Substitutions in a minibinder against allophycocyanin beta

The target was the allophycocyanin beta chain from Arthrospira platensis.

Target sequence: MQDAITSVINSSDVQGKYLDRSAIQKLKAYFATGELRVRAATTISANAANIVKEAVAKSLLYSDITRPGGNMYTTRRYAACIRDLDYYLRYATYAMLAGDPSILDERVLNGLKETYNSLGVPIGATVQAIQAMKEVTAGLVGADAGKEMGIYFDYICSGLS

Starting minibinder: NQRAVLNILFDVIGIDDLPYFFKFADFLEEHYDEVLEELGMTEEEFDALEEAAFDDPDYQKELKKVLKKIKKIFEENYL

Modelled complex:
């Protein structure tokens, strides 16, 4: 599991070099966003239930309720969807704090293949719900933090596709 | 519509306490057949009720009553 600091260090270390100007500039950019990342994480933690609720509601507006893949409107499936979206929100927030997506590979994408196969969850609907969550999150945390969170939401969606 | 059914779920179970809601979701996944048997319903009957509740306020009231019974079973046996 990496972060923005260890990612920069590893790039120099495999070459046996000290950090060059480009590497130092990457670290400066990451540290300059430190307060932004912490404030965004605080806002997301305080609003997690609302973010997930609104993301589900928004995804239904974009999904045809009569589609075969959209036939997931039993109470059981809605409850499971909300649980999964909370998991994605939380780990996207952790990746955003770290400035590196590797926690998503290790704890979100790698661990869920078998779960999705067993549940028959349609990937397209999941991607739409995560994109709705990205929109809701951006509305709460502001444009700059929302763009940063969007990187990690998009990473999850790409890994599910 | 599906939003009406979702709003009934949020209204009955609540979503302000996510840990509670997640225990409810796990309960339904593990005990679905047992819960429906206790209600005297088949899976097909419950699915039909949920589908009818999309656009019919009478079935929305019925769904709400059934969800309250499910919540009670959950709270008495799982919590």
């Amino acid at each position: 599991m990496q972060d923005a600091i260890t990612s920069v260090i590893n790039s120099s270390d495999v070459q046996g070099k000290y950090l060059d100007r480009s590497a130092i500039q990457k670290l400066k950019a990451y540290f300059a966003t430190g307060e932004l990342r912490v404030r965004a994480a605080t806002t997301i933690s305080a609003n997690a239930a609302n973010i997930v609720k609104e993301a589900v509601a928004k995804s239904l507006l974009y999904s045809d309720i009569t589609r075969p893949g959209g036939n997931m409107y039993t109470t059981r499936r809605y409850a499971a969807c909300i649980r999964d979206l909370d998991y994605y929100l939380r780990y996207a927030t952790y990746a955003m704090l770290a400035g590196d997506p590797s926690i998503l590979d290790e704890r979100v994408l790698n661990g869920l293949k078998e779960t999705y196969n067993s549940l028959g969850v349609p990937i397209g609907a999941t991607v739409q719900a995560i994109q709705a969550m990205k929109e809701v999150t951006a509305g709460l945390v502001g444009a700059d933090a929302g763009k940063e969170m969007g990187i990690y939401f998009d990473y999850i969606c790409s890994g599910l596709s | 519509n599906q939003r009406a059914v979702l709003n009934i779920l949020f209204d009955v179970i609540g979503i302000d306490d996510l840990p509670y809601f997640f225990k409810f979701a796990d309960f339904l996944e593990e005990h679905y057949d047992e819960v429906l048997e206790e209600l005297g319903m088949t899976e097909e009957e419950f699915d039909a009720l949920e589908e009818a509740a999309f656009d019919d306020p009478d079935y929305q009231k019925e769904l709400k009553k059934v969800l309250k019974k499910i919540k009670k079973i959950f709270e008495e046996n799982y919590l």

All structures and changes in binding described here were predicted by computer, not measured in the lab.

The first candidate made the binder substitutions T42S/L67F. T42, in a loop, had no stable contact with the target, and L67 in helix 4 only grazed target T75. Predicted binding was essentially unchanged, so the starting sequence remained the working design. F67 rested against target T75 while S42 stayed unengaged, suggesting that extra bulk beside this threonine added little.

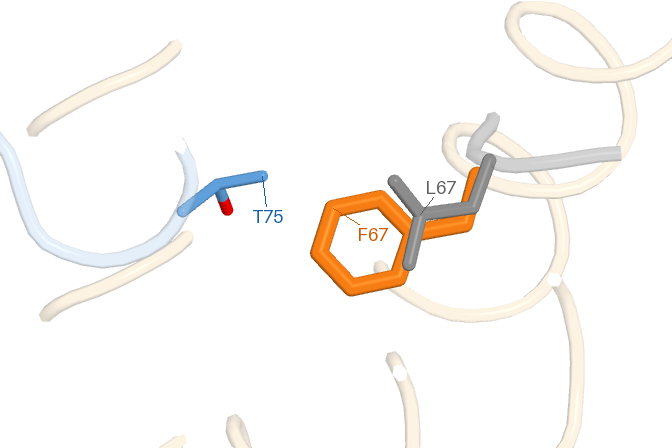
L67F beside target T75, with the old side chain in gray, the new one in orange and the target in blue. The close-ups each come from a single predicted structure, whose polar contacts are dashed; some don't hold up in repeat predictions, and the text doesn't count them.

Next came E50S in helix 3. The glutamate had lain against target T74 and T75, hydrogen bonding to both the side chain and backbone of T75. The substitution was predicted to weaken binding and was dropped. No reliable pose emerged, but serine may simply have been too short to make those bonds.

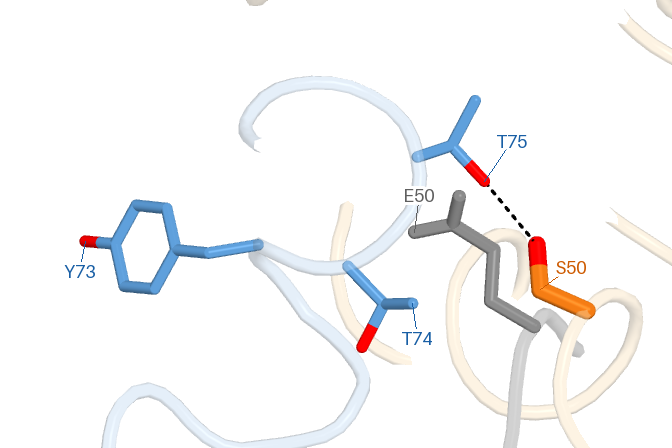
E50S with target Y73, T74 and T75.

L9Y replaced a helix 1 leucine that leaned on target Y78. This candidate ranked about level with the working design and was not kept. The tyrosine could not be placed with confidence, so there were no contacts to explain the result.

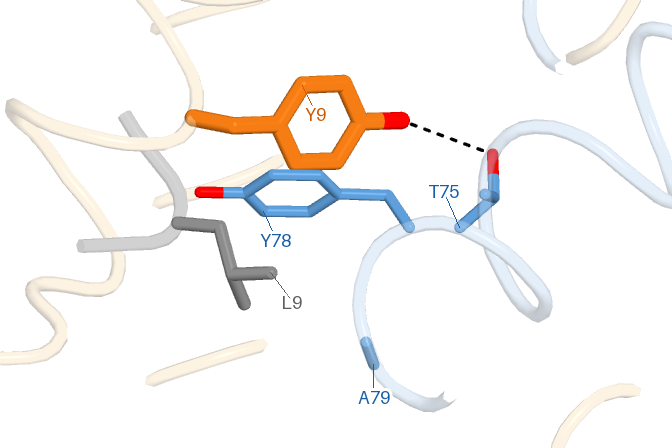
L9Y with target T75, Y78 and A79.

D11E/F22V changed a helix 1 aspartate with no lasting target contact and a helix 2 phenylalanine that lay across target I82, R83 and D86. Predicted affinity increased greatly, and this became the working design. V22 still touched target R83 and D86, but both it and binder I15 lost contact with I82. E11 remained unengaged. A smaller side chain may have let helix 2 sit more comfortably, although neither substitution was tried alone.

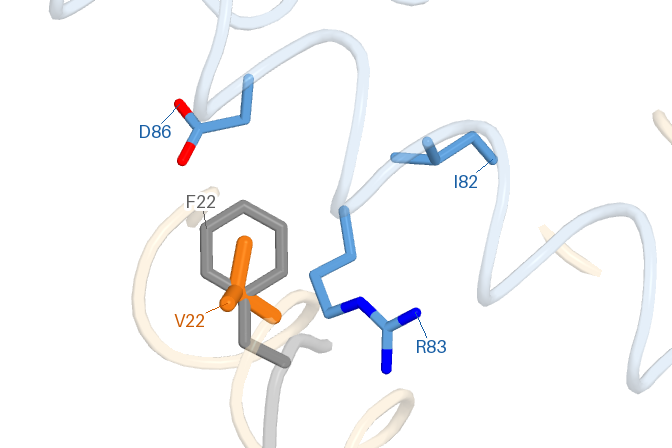
F22V with target I82, R83 and D86.

Q2E/D47E/F54L followed. In the working design, Q2 in helix 1 hydrogen bonded through its backbone to target Y78, while D47 and F54 in helix 3 touched target Y73 and T74, respectively. Predicted binding was slightly stronger, and all three were carried forward. E2 settled against target L60 and Y78, E47 met target M72, and L54 had no stable partner. E2 also sat near the like charge of target D64, so the contacts gave no clear reason for the small gain.

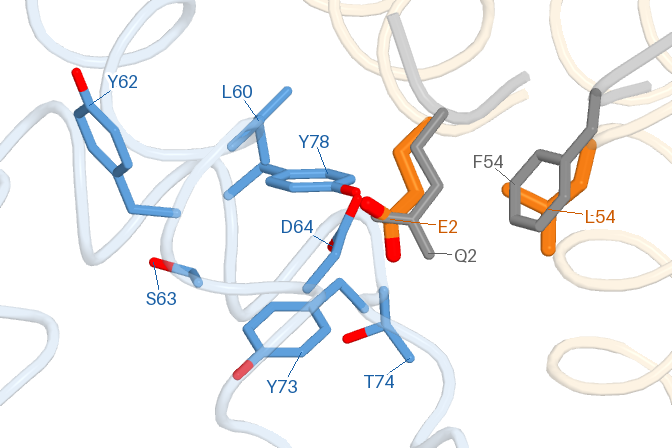
Q2E and F54L with target L60, D64, T74, Y78 and their neighbors.

F21I/Y32W/E47I altered two helix 2 aromatics, F21 on target A79 and I82 and Y32 on target R76, along with E47 on target M72. The candidate ranked worse and was set aside. I21 kept target I82 but lost A79, W32 stayed on target R76, and I47 shifted to target Y73. Removing the ring that covered the small alanine may have loosened the packing, but the other substitutions could also have been responsible.

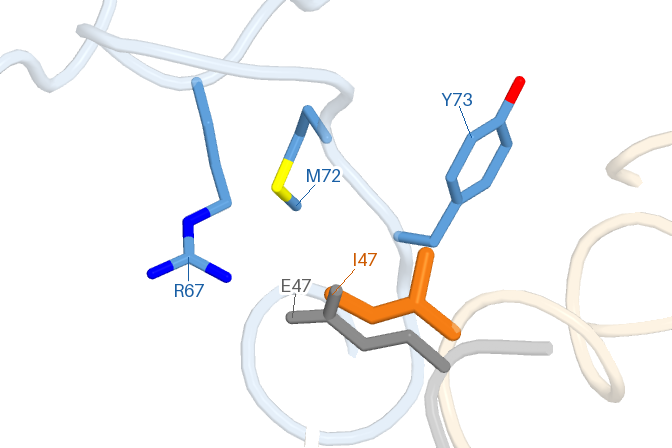
E47I with target R67, M72 and Y73.

In E2N/Y32F/E47D, the outgoing residues were E2 on target L60 and Y78, Y32 on target R76, and E47 on target M72. Predicted affinity hardly moved, and the working design stood. N2 hydrogen bonded to target T66 and, through its backbone, Y78. F32 stayed against target R76, with which D47 formed a salt bridge. The new polar bonds may only have offset the lost packing, and the hydroxyl of binder Y32 appeared dispensable in this combination.

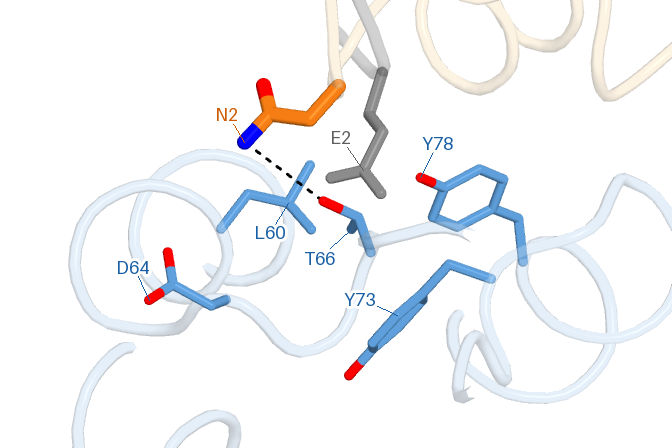
E2N with target L60, D64, T66, Y73 and Y78.

E2F put an aromatic ring in place of the glutamate that touched target L60 and Y78 near D64. It was expected neither to help nor to hurt, and was not adopted. F2 nestled among target T66, M72, Y73 and Y78, while binder I15 lost target K53 and binder L18 traded target A49 for D86. Position 2 seemed to accept very different chemistry.

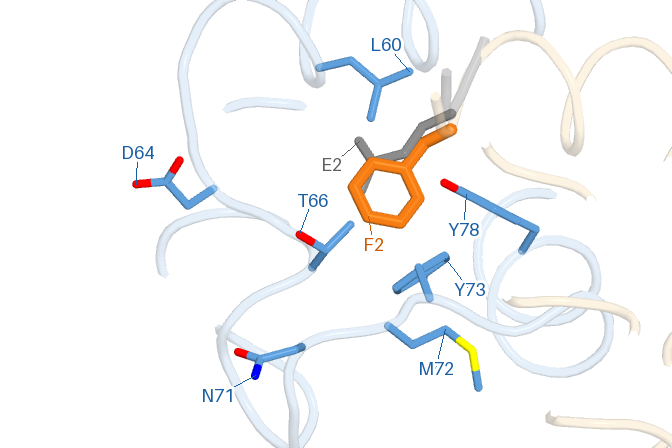
E2F with target L60, T66, M72, Y73, Y78 and nearby residues.

E2S/L18W/D26E changed the same glutamate and two helix 2 residues: L18, which rested on target A48 and A49, and D26, which formed a salt bridge with target R83. The ranking stayed about the same, as did the working design. W18 kept both alanines, reached target V52 and I82, and hydrogen bonded to target D86. S2 met target Y73 and Y78, and E26 touched target R83 without the salt bridge. Gains around the tryptophan may have been cancelled by that loss and others, including the contact of binder F21 with target A79.

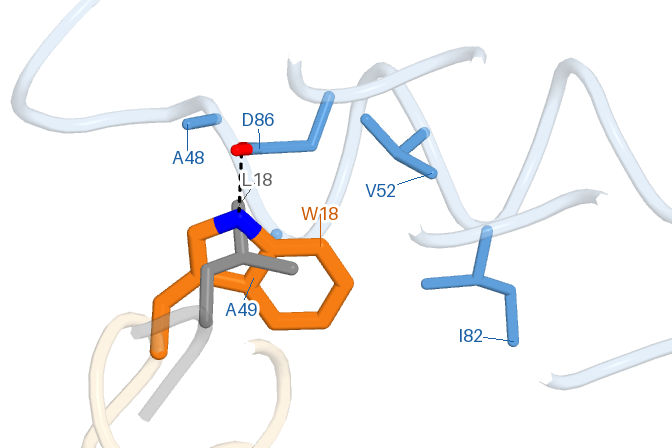
L18W with target A48, A49, V52, I82 and D86.

The tryptophan appeared again in L9V/L18W/E51F. Beforehand, L9 touched target T75, Y78 and A79, L18 lay on target A48 and A49, and E51 in helix 3 had no regular partner. Predicted binding was far weaker, and the candidate was discarded. V9 retained only target T75, W18 again bonded to target D86, and F51 found target P68 and M72. Binder V22 came away from target R83 and D86. Since W18 had been tolerated in other company, the shortened residue 9 or the new ring at 51 seemed likelier causes, though neither was isolated.

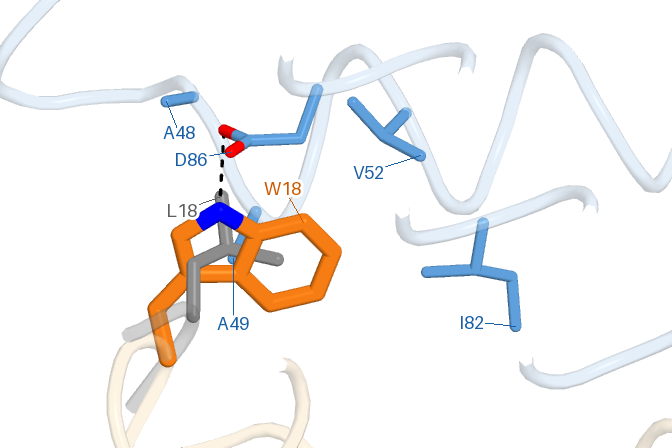
L18W in this combination, with target A48, A49, V52, I82 and D86.

F27M exchanged a helix 2 phenylalanine that made no consistent contact with the target. The substitution was predicted to strengthen binding and joined the working design. M27 did not engage the target either, but binder I15, L18 and E47 picked up target I82, D86 and Y73, respectively, while some packing by binder V22 and E50 lapsed. The effect was presumably indirect, perhaps a change in how the binder's helices fitted together.

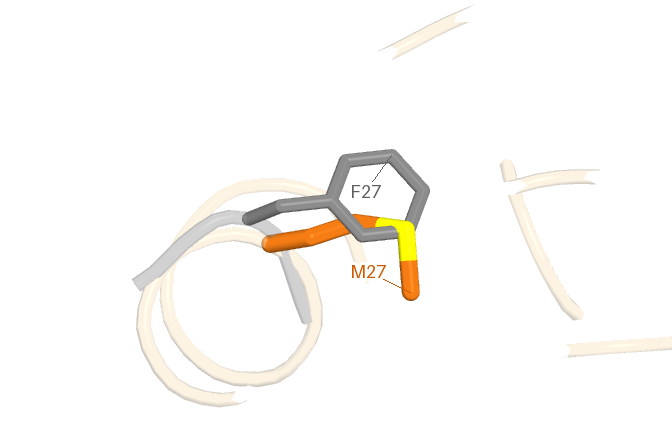
F27M, with no target residue near enough to be drawn.

E43F replaced a helix 3 glutamate that formed a salt bridge with target R76. Predicted affinity was about the same, and the glutamate was retained. F43 only brushed the arginine. The salt bridge was apparently expendable, possibly because binder E47 also paired with target R76 in the working design.

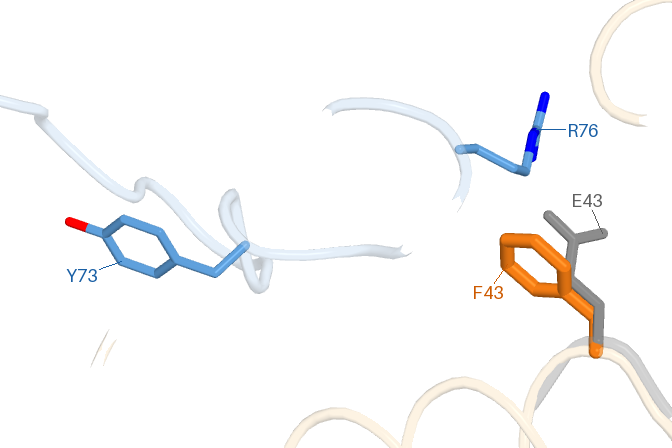
E43F with target Y73 and R76.

E50N revisited the glutamate that by now touched target Y73 and hydrogen bonded to the backbones and side chains of target T74 and T75. The candidate ranked alongside the working design without displacing it. N50 lay against target T74 and preserved the bonds to T75. A neutral amide apparently sufficed, suggesting that hydrogen bonding mattered more here than charge.

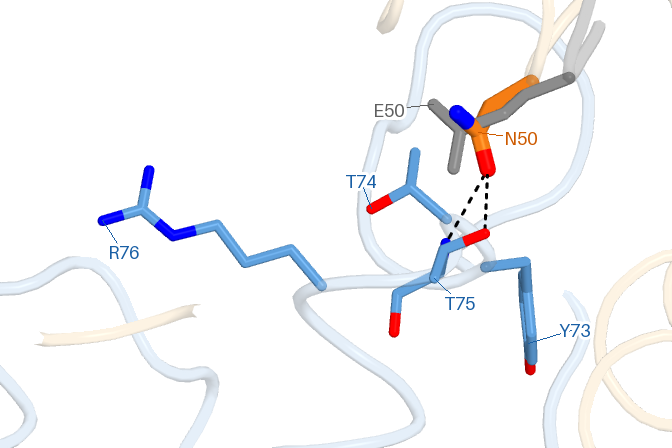
E50N with target Y73, T74, T75 and R76.

E50M swapped that same glutamate, with its bonds to target T74 and T75, for a nonpolar side chain of similar length. Predicted affinity decreased sharply, so E50 stayed. M50 touched both threonines but hydrogen bonded to neither, and helix 1 lost contacts with target L60 and Y78. Covering polar groups without giving them a partner is generally costly. Together with the serine and asparagine results, this pointed to a need for a polar side chain long enough to bond with target T75.

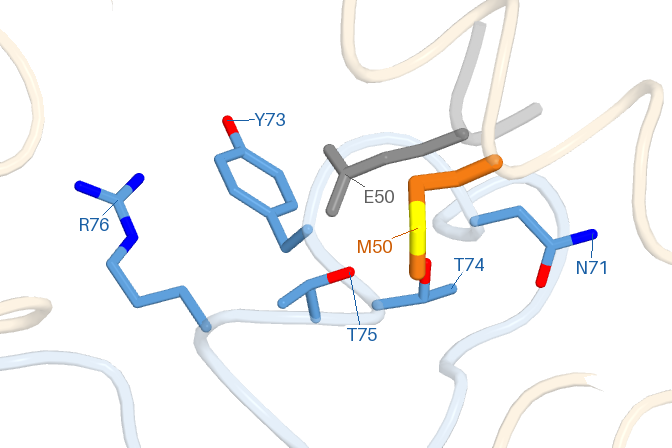
E50M with target N71, Y73, T74, T75 and R76.

E2N/I15F changed E2, which now touched target L60, hydrogen bonded to Y78 and formed a salt bridge with R77, and the loop residue I15, which sat against target K53 and I82. The pair was expected to hurt binding and was rejected. N2 made only a bond from its backbone to target Y78, while F15 spread over target A49, V52, K53 and I82. Binder L6, L9 and F46 lost target L60, Y78 and T75, respectively. The larger ring may have nudged the binder out of position, though the missing salt bridge could also have mattered.

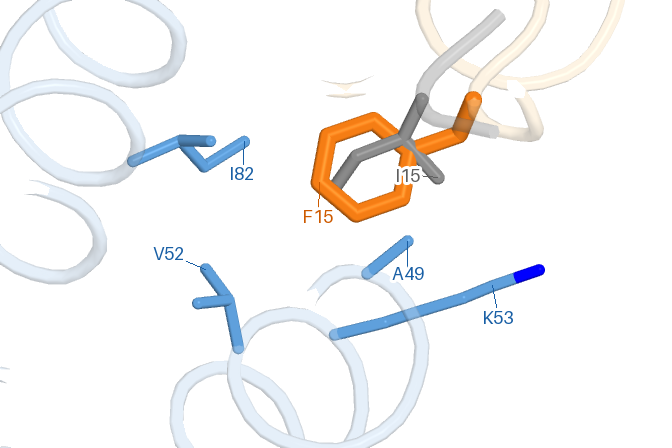
I15F with target A49, V52, K53 and I82.

I15A/F21W/Y32F altered I15 on target K53 and I82, F21 on target A79 and I82, and Y32 on target R76. Predicted binding was weaker, and none of the three was kept. A15 no longer reached target I82. W21 held its packing and added a hydrogen bond to the backbone of target A79, and F32 remained on target R76. Poorer hydrophobic cover from alanine or crowding by tryptophan could each have explained the decline.

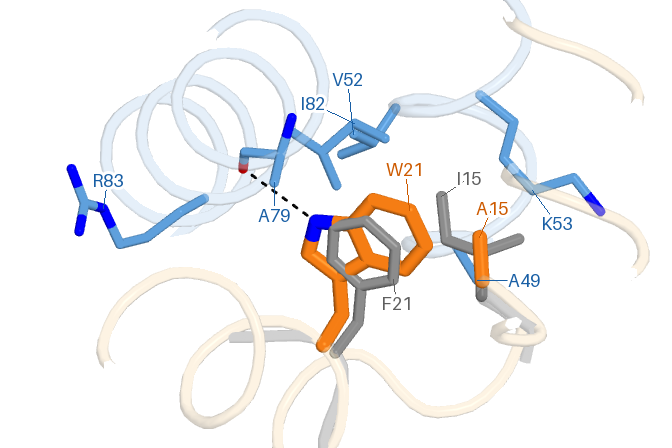
F21W and I15A with target A49, V52, K53, A79, I82 and R83.

E29L/E47W made two glutamates hydrophobic. E29 in helix 2 had formed a salt bridge with target R83, and E47 had formed one with target R76 while touching Y73. Predicted binding showed little change, leaving the working design in place. L29 tucked against target M72, R76 and A80, and W47 against target N71 and Y73. The new packing may have roughly repaid the lost charge pairs.

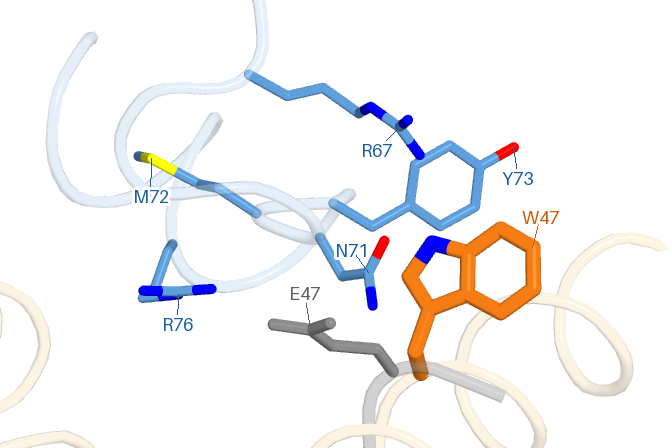
E47W with target R67, N71, M72, Y73 and R76.

The best design overall carried Q2E/D11E/F22V/F27M/D47E/F54L. It ranked far better than the starting minibinder, and its interface was predicted with confidence.

Final sequence: NERAVLNILFEVIGIDDLPYFVKFADMLEEHYDEVLEELGMTEEEFEALEEAALDDPDYQKELKKVLKKIKKIFEENYL

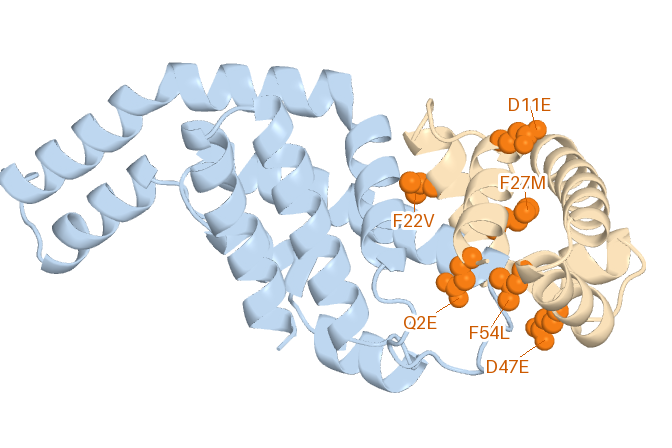
The final complex, with the target in pale blue, the binder in pale orange and the side chains that differ from the start as orange spheres.

Against this target, the predictions favored a hydrophobic binder face supported by specific polar contacts. Binder V5, L6 and L9 covered the target patch formed by V56, L60 and Y78, while binder F10, I15 and F21 gathered around target I82. The clearest preference was at binder position 50, for a side chain such as glutamate or asparagine that could hydrogen bond to target T75. The largest predicted gain came with a compact valine at 22, introduced alongside D11E, and methionine at 27 was expected to help without touching the target. Acidic binder residues at 26, 29, 43 and 47 complemented target R83 and R76, although individual salt bridges appeared replaceable, and position 2 was permissive.

The predictions argued against a very short or nonpolar side chain at binder position 50. Less certainly, because these substitutions came in combinations, they also disfavored shrinking L9, making I15 much larger or smaller, and replacing F21 with isoleucine or tryptophan. Adding aromatic bulk often created new contacts, but no candidate that did so had stronger predicted binding.